# A nanobody against a RelE/ParE family protein

The target is a plasmid stabilization system protein of the RelE/ParE family, from Capnocytophaga, and the sequence shown may be only one domain of it.

Target sequence: MEIIWSKGAIRSLNATLKYWIKHNKSDAYSKKLYKMVSDELSNLSEKIESKVLVPFFEPDKILIDKKYSIFYKVNWENNELLIVRFWDNRRNPANLKLKIKEL

The binding site is mostly helical, with a stretch of strand near the target's N-terminus, and it mixes hydrophobic side chains with lysines and arginine. The binder is a 120-residue nanobody that meets this surface with its three CDR loops and part of its framework.

Starting design: QVQLQESGGGLVQAGGSLRLSCAASGSTKIFYMMDWDRQAPGKQRELVATITEEGFAFYADSVKGRFTISRDNAKNTVYLQMNSLKPEDTAVYYCNAEEDGDYGYGPEYWGQGTQVTVSS

In silico complex, binder last:
Amino acid sequence: MEIIWSKGAIRSLNATLKYWIKHNKSDAYSKKLYKMVSDELSNLSEKIESKVLVPFFEPDKILIDKKYSIFYKVNWENNELLIVRFWDNRRNPANLKLKIKEL
Amino acid sequence: QVQLQESGGGLVQAGGSLRLSCAASGSTKIFYMMDWDRQAPGKQRELVATITEEGFAFYADSVKGRFTISRDNAKNTVYLQMNSLKPEDTAVYYCNAEEDGDYGYGPEYWGQGTQVTVSS
């Protein structure tokens, strides 16, 4: 199924990628995280399309490396997987707001 | 004042290639993100590709493997190399640039668009 990135999801992921580059003075972890996210989204897309995974919530989420959540929505009519937000689970959950323009 | 200027659009046969460019003027800052969006007649504008300041790229699946986004931070310019073009790629292509801002929501700027027409 087609993976569609919202700009909000790209912004939130990029904030984390930049953070680790700055603190580590190296892009090695950020490259690894970027690949891990890409691989997990491909796996998620396959599982949803084959009905191995049926999302219950809208948006629903998956965990990445036990530390991060990716929030997503499925458009079954168009066979689309919309990536809504990337979130560091160590942050205060009260600050997690899914803005309408991210969709 | 920031101004975005797209170029490189035109008419091309299916299977052909085009390279779009978008130069930003009026800013000395490196943009946080730069994108290409497109809008076909009677359709909503859609995100085609995004590239971050650090060079991480994101693509719509419909163009993945055919299109490549790149940027030259020294020139404040973003490029879209479009290969294996299909009639479905026919649209006005818009450049977008976003400055870094509080909570990752800085000012956004849009170009006027460049027409890409792919004939069968």

Residues are numbered sequentially along each chain, not by an antibody scheme. All structures and changes in binding described here are computed predictions, not measurements. Each variant is built on and compared with the current lead, which at first is the starting design.

## 1. Phenylalanine 58 to glutamine

Phe58, in the binder's CDR2, rests against Trp5, Ile10, Leu13 and Tyr34 of the target. With glutamine in its place, the modelled interface deteriorates sharply, and the lead is unchanged.

The variant has no reliable predicted pose. A flexible, polar amide is probably a poor substitute for a flat ring on such a hydrophobic patch.

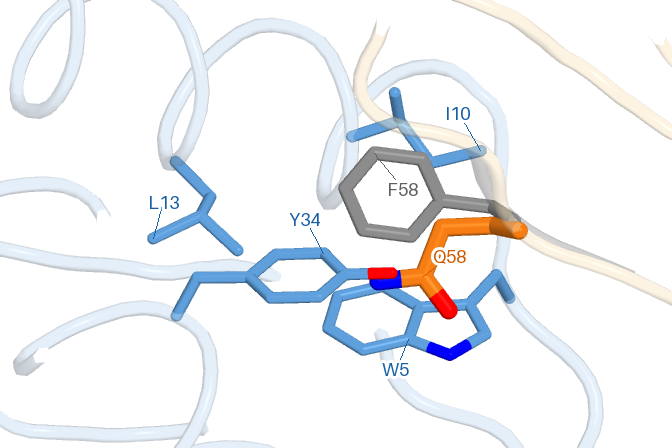
Phenylalanine 58 to glutamine, laid onto the earlier design's pose, with the old side chain gray, the new one orange and target residues Trp5, Ile10, Leu13 and Tyr34 blue. In every panel, a dashed line is a polar contact in that particular model; a bond that most other predictions lack is treated as absent in the text.

## 2. Phenylalanine 58 to asparagine

The same ring, on the same hydrophobic patch, is replaced by a shorter amide. This substitution is predicted to be very harmful and is dropped.

Again the binder cannot be placed with confidence. Asparagine has less reach than glutamine and likely leaves the patch poorly covered.

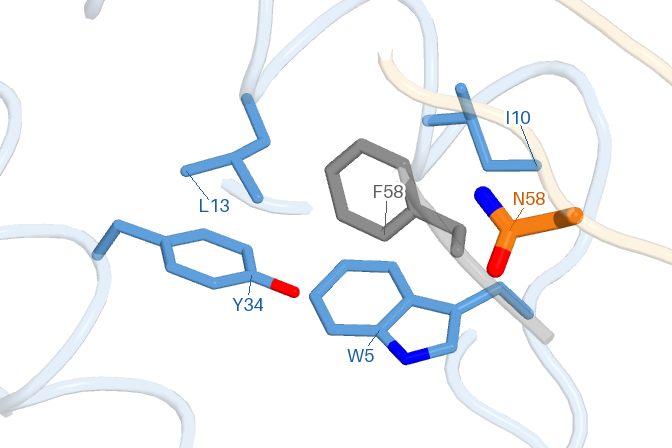
Phenylalanine 58 to asparagine, with target residues Trp5, Ile10, Leu13 and Tyr34.

## 3. Phenylalanine 56 to tyrosine

Another CDR2 ring, Phe56, lies among the target's Leu17, Ile21, Ser30, Lys31 and Tyr34. Although tyrosine adds only a hydroxyl, the variant is expected to be a much weaker binder, and Phe56 stays.

No dependable pose emerges. The site may lack room for the hydroxyl, or may bury it without a hydrogen-bonding partner.

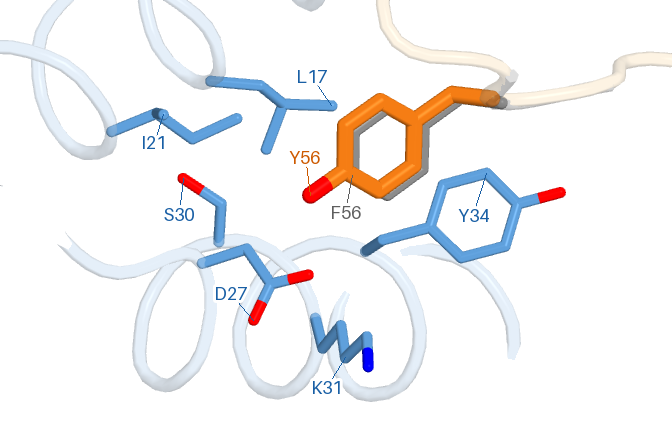
Phenylalanine 56 to tyrosine, with target residues Leu17, Ile21, Asp27, Ser30, Lys31 and Tyr34.

## 4. Methionine 33 to aspartate

Met33, in CDR1, lies against the target's Arg11. When it becomes aspartate, the modelled interface deteriorates severely, so methionine is retained.

The binding geometry is left uncertain. An acid might seem a natural partner for arginine, but arginine also offers surface for nonpolar packing, which a long methionine presumably uses better than a short carboxylate.

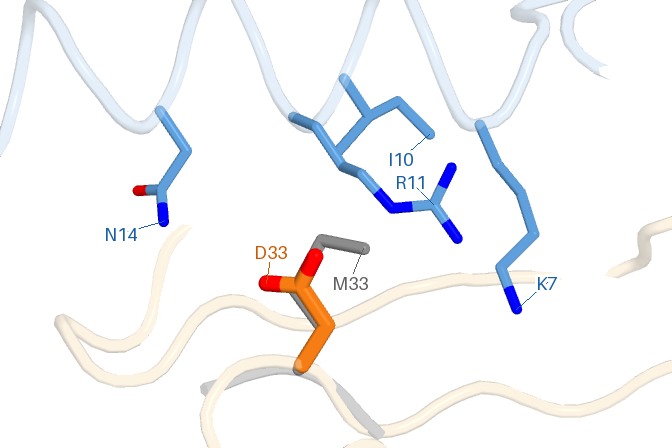
Methionine 33 to aspartate, laid onto the earlier design's pose, with target residues Lys7, Ile10, Arg11 and Asn14.

## 5. Phenylalanine 56 to methionine

The binder's ring between target Leu17 and Tyr34 gives way to a flexible hydrophobic chain. The substitution is predicted to be strongly harmful and is not kept.

This variant also lacks a trustworthy pose. Taken with the tyrosine result, it suggests that the site selects for the shape of a plain phenyl ring, and that neither hydrophobicity nor aromaticity is enough alone.

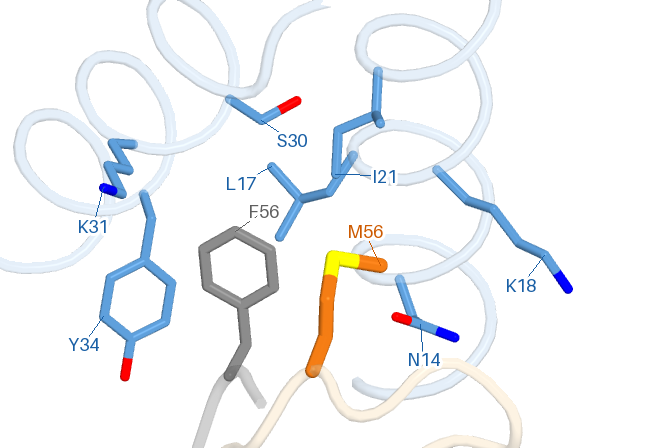
Phenylalanine 56 to methionine, with target residues Asn14, Leu17, Lys18, Ile21, Ser30, Lys31 and Tyr34.

## 6. Alanine 57 to threonine

Ala57 sits between the two CDR2 phenylalanines and hydrogen-bonds through its backbone to the target's Tyr34. With threonine here the modelled interface improves, and this variant becomes the current lead.

Thr57 makes the same backbone bond and nothing new, so the contacts do not explain the gain. Its β-branched side chain may favor an extended backbone that steadies the neighboring rings.

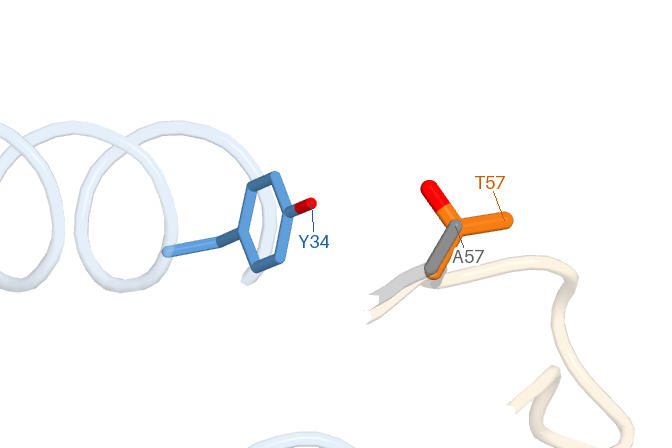
Alanine 57 to threonine, with target residue Tyr34.

## 7. Threonine 50 to asparagine

Thr50 of CDR2 touches the target's Ile10. The asparagine variant is expected to be a stronger binder and takes over as lead, carrying Thr57 with it.

Asn50 still touches Ile10, while the binder's Asp37 gains a salt bridge to target Lys7. The benefit may therefore be indirect, arising from a small adjustment in how the surfaces meet.

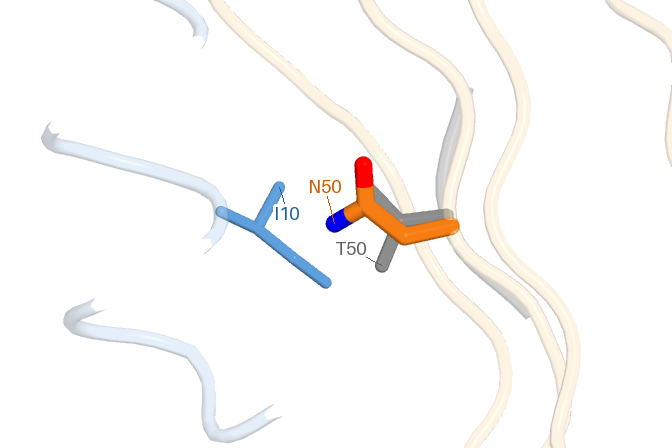
Threonine 50 to asparagine, with target residue Ile10.

## 8. Phenylalanine 58 to lysine

Lysine replaces the binder's ring on target Trp5, Ile10, Leu13 and Tyr34. The modelled interface deteriorates greatly, and the lead stands.

The prediction settles on no convincing pose. Lysine has a hydrocarbon stem, but it lacks a ring's broad face, and its charge would probably be costly to bury here.

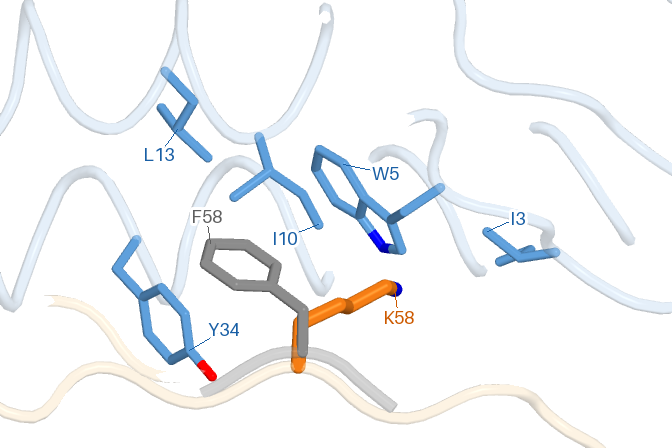
Phenylalanine 58 to lysine, laid onto the earlier design's pose, with target residues Ile3, Trp5, Ile10, Leu13 and Tyr34.

## 9. Threonine 52 to tyrosine

Thr52, in CDR2, sits against the target's Asn14. Tyrosine at this position is predicted to be highly harmful and is set aside.

With no secure pose to inspect, the cause is conjecture, but a large ring may not fit where the loop approaches the target helix.

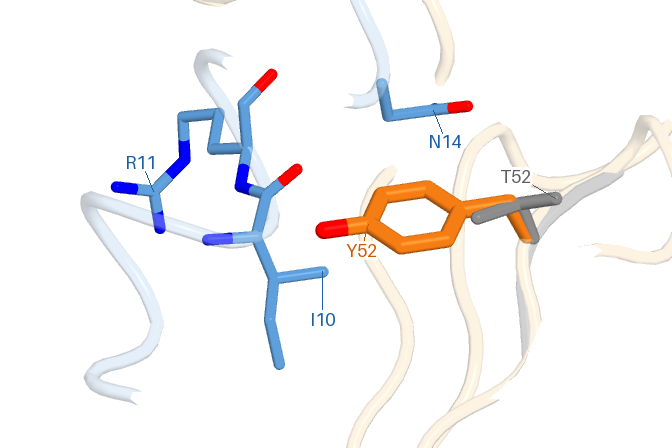
Threonine 52 to tyrosine, laid onto the earlier design's pose, with target residues Ile10, Arg11 and Asn14.

## 10. Threonine 52 to isoleucine

The binder's threonine beside target Asn14 now becomes isoleucine, which shares its β-branching. A far weaker binder is expected, and Thr52 remains.

The pose is again unresolved. Isoleucine is somewhat larger and has no hydroxyl, so crowding, lost polarity or both could be responsible.

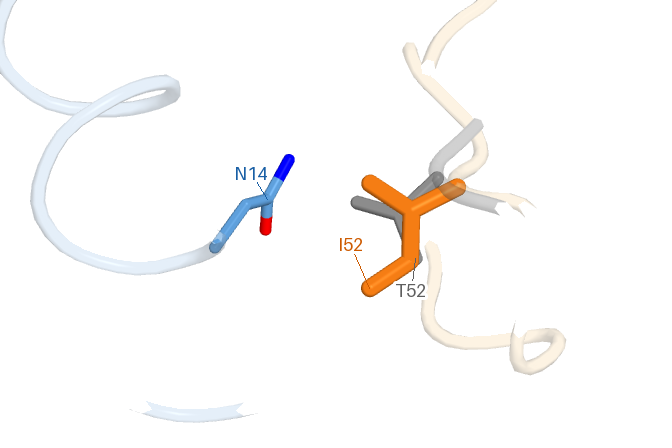
Threonine 52 to isoleucine, with target residue Asn14.

## 11. Glutamate 54 to phenylalanine

In the current lead, Glu54 of CDR2 leans on the target's Lys18 and Ile21. Phenylalanine is predicted to be helpful, and it joins Asn50 and Thr57 in a new lead.

Phe54 meets the same residues, and the binder's Glu53 now packs against Lys18 too. A ring probably covers the isoleucine and the lysine's hydrocarbon stem better than glutamate does.

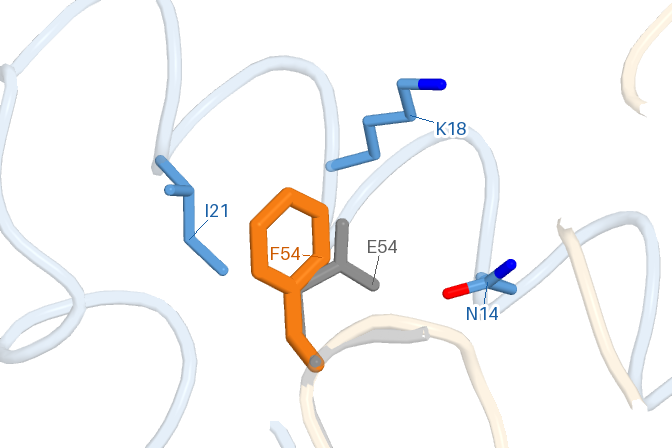
Glutamate 54 to phenylalanine, with target residues Asn14, Lys18 and Ile21.

## 12. Glutamate 98 to aspartate

Glu98, in CDR3, forms a salt bridge with the target's Arg11. Shortening it to aspartate leaves the modelled interface about as good as before, and the lead keeps glutamate.

Asp98 preserves the bridge, and the binder's Glu108 also pairs with Arg11. The binder's Tyr103 gains contact with target Arg91 and a hydrogen bond to Asn95, without net benefit. Charge seems to matter more than length at position 98.

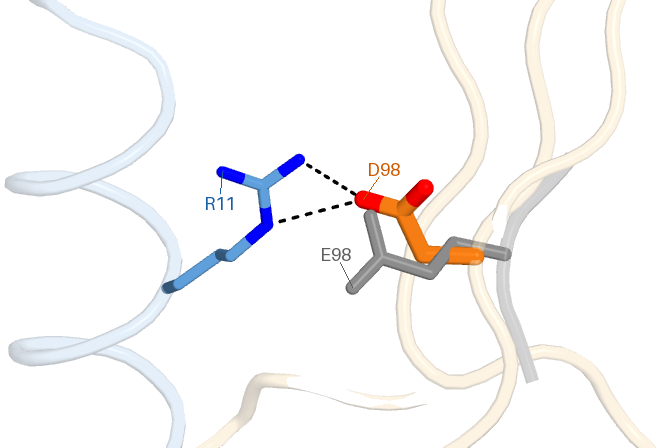
Glutamate 98 to aspartate, with target residue Arg11.

## 13. Threonine 52 to glutamate

A long acidic side chain replaces the binder's threonine against target Asn14. The modelled interface deteriorates markedly, and the substitution is discarded.

Glu52 still touches Asn14, but binder residues elsewhere lose their partners: Tyr32 leaves Arg11, Asp37 leaves Lys7, and Tyr105 leaves Glu102. Tyrosine, isoleucine and glutamate differ in chemistry yet are all larger than threonine, which points to limited space.

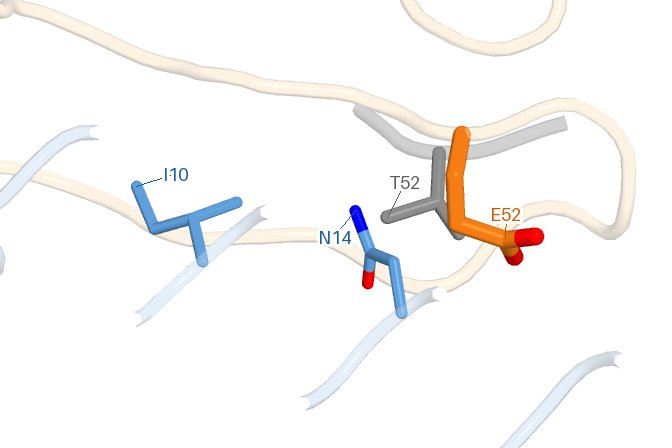
Threonine 52 to glutamate, with target residues Ile10 and Asn14.

## 14. Phenylalanine 54 to aspartate

The binder's Phe54, lying over target Lys18 and Ile21, is exchanged for a short acid. This variant is expected to be a much weaker binder, so the ring is kept.

No pose is predicted with assurance. The order of phenylalanine, then glutamate, then aspartate suggests that this position rewards nonpolar surface more than a charge opposite to the lysine's.

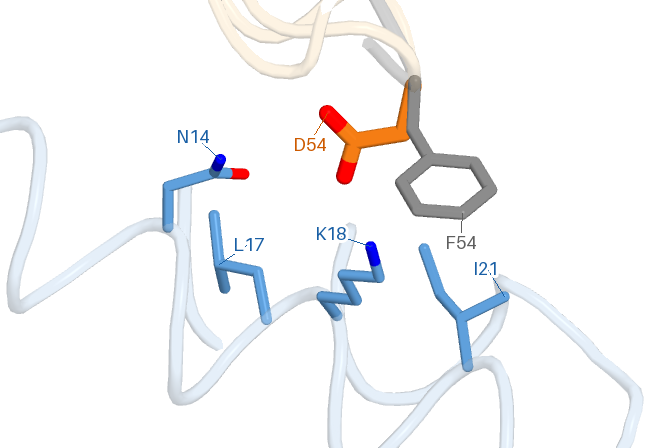
Phenylalanine 54 to aspartate, laid onto the earlier design's pose, with target residues Asn14, Leu17, Lys18 and Ile21.

## 15. Tyrosine 32 to asparagine

In the current lead, Tyr32 of CDR1 lies against the target's Arg11 and Asn14 and hydrogen-bonds to the backbone of Arg11 and Ala15. On its replacement by asparagine the modelled interface improves, making this variant the lead.

Asn32 hydrogen-bonds to target Asn14 and Lys18, and a compact amide may suit these polar neighbors better than a bulky ring. Elsewhere the binder's Tyr103 gains packing on Lys99, while Glu53 loses its packing on Lys18. The bridge from binder Asp37 to Lys7 also disappears, so it appears dispensable.

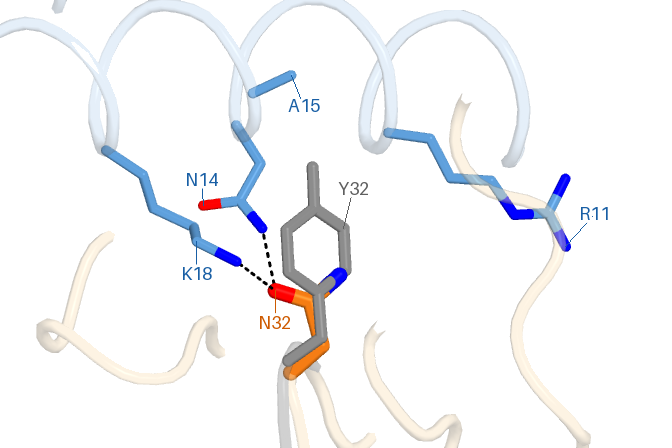
Tyrosine 32 to asparagine, with target residues Arg11, Asn14, Ala15 and Lys18.

## 16. Tyrosine 103 to aspartate

Tyr103, in CDR3, rests on the target's Lys99 and makes a backbone hydrogen bond to it. Aspartate is predicted to be harmless but no real help, and the lead does not change.

Asp103 instead forms salt bridges with target Arg85 and Arg91. The new interactions apparently just offset those given up.

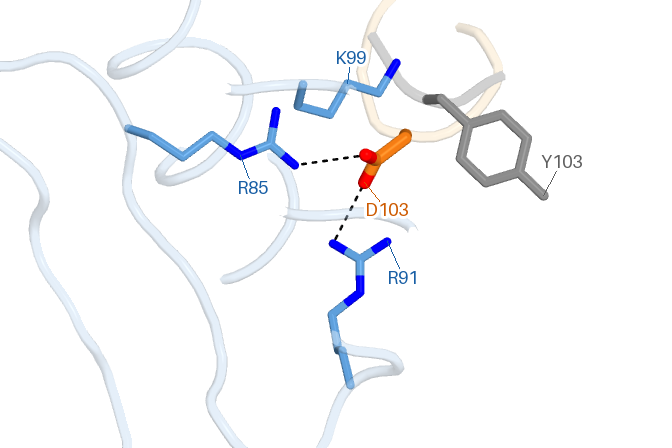
Tyrosine 103 to aspartate, with target residues Arg85, Arg91 and Lys99.

## 17. Phenylalanine 58 to methionine

Methionine takes the place of the binder's ring on target Trp5, Ile10, Leu13 and Tyr34. The modelled interface deteriorates substantially, and Phe58 stays.

Met58 reaches Trp5 and Ile10 but not Leu13 or Tyr34, and the binder's Tyr103 loses its packing on Lys99. Even a hydrophobic chain seems unable to span this patch as the ring does.

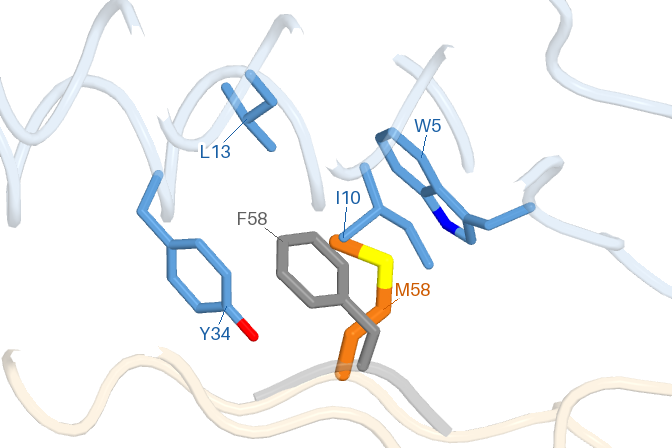
Phenylalanine 58 to methionine, with target residues Trp5, Ile10, Leu13 and Tyr34.

## 18. Phenylalanine 58 to serine

The ring covering that same target patch is cut back to a small, polar serine. The substitution is predicted to be severely harmful and is not carried forward.

The binder has no well-defined placement. Serine probably leaves a cavity, in keeping with the other replacements at this position, none of which supplies an aromatic face.

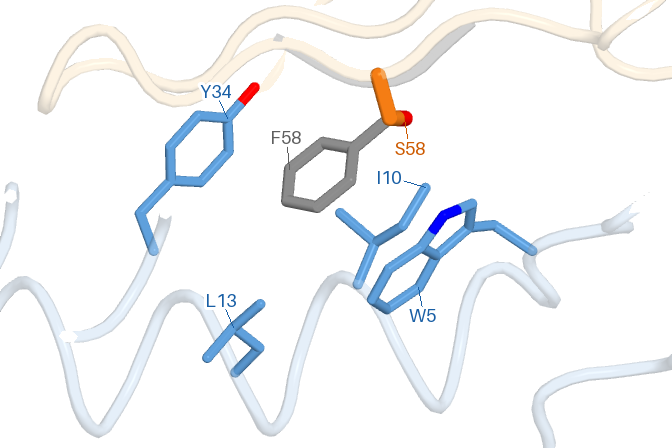
Phenylalanine 58 to serine, laid onto the earlier design's pose, with target residues Trp5, Ile10, Leu13 and Tyr34.

## 19. Tyrosine 103 to tryptophan

The CDR3 tyrosine against target Lys99 is enlarged to tryptophan. The variant is expected to be neither a stronger nor a weaker binder to any clear degree, and the lead retains tyrosine.

Trp103 touches the target's Arg91, Asn95 and Lys99, but the backbone hydrogen bond is gone. Since aspartate fares similarly, this position appears permissive.

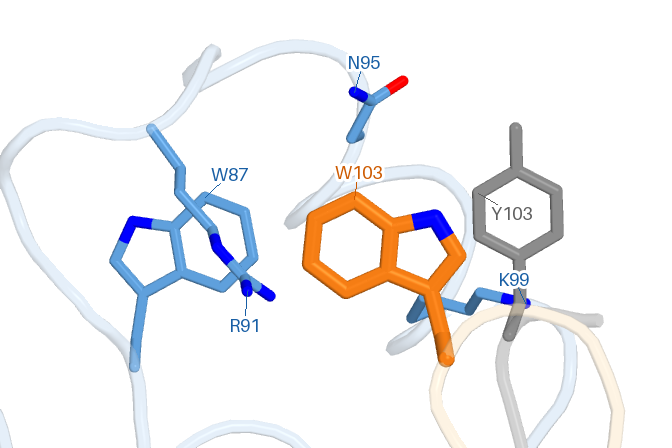
Tyrosine 103 to tryptophan, with target residues Trp87, Arg91, Asn95 and Lys99.

## The resulting design

The best design overall is variant 15, which combines tyrosine 32 to asparagine, threonine 50 to asparagine, glutamate 54 to phenylalanine and alanine 57 to threonine. Its interface is predicted with confidence, and it is expected to be a much stronger binder than the starting design.

Final sequence: QVQLQESGGGLVQAGGSLRLSCAASGSTKIFNMMDWDRQAPGKQRELVANITEFGFTFYADSVKGRFTISRDNAKNTVYLQMNSLKPEDTAVYYCNAEEDGDYGYGPEYWGQGTQVTVSS

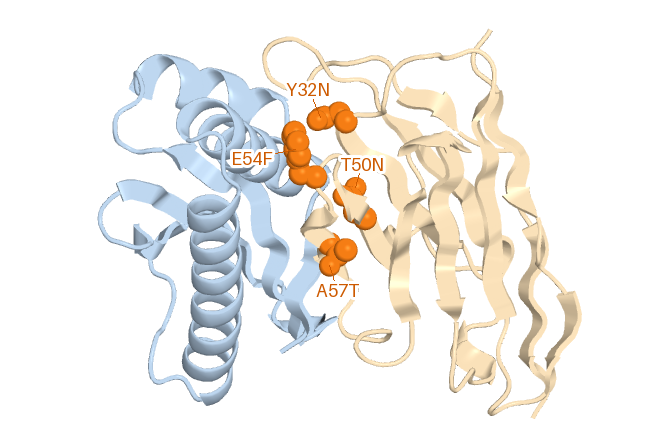
The whole final complex, with the target pale blue, the binder pale orange and the side chains that differ from the start as orange spheres.

## What this target wants from a binder

The predictions favor an interface anchored by CDR2 phenylalanines. Binder Phe58 covers the target's Trp5, Ile10, Leu13 and Tyr34, Phe56 fits among Leu17, Ser30, Lys31 and Tyr34, and Phe54 lies over Lys18 and Ile21. They disfavor small, polar or flexible replacements at 58, and even tyrosine or methionine at 56.

Around these rings, the predictions favor compact polar residues on the binder: asparagine at 32 and 50, and threonine at 52 and 57. Larger side chains at 52 are best avoided.

The target's positive charges are met by binder acids, with Asp35 and Glu108 at Lys7, Glu53 and Asp100 at Lys18, and Glu98 at Arg11. Of these, only position 98 is varied, and either acid serves. Position 103 accepts an aromatic residue or aspartate. A nearby lysine or arginine does not always call for an acid, however: at binder positions 33 and 54, the predictions strongly favor nonpolar packing by methionine and phenylalanine over aspartate.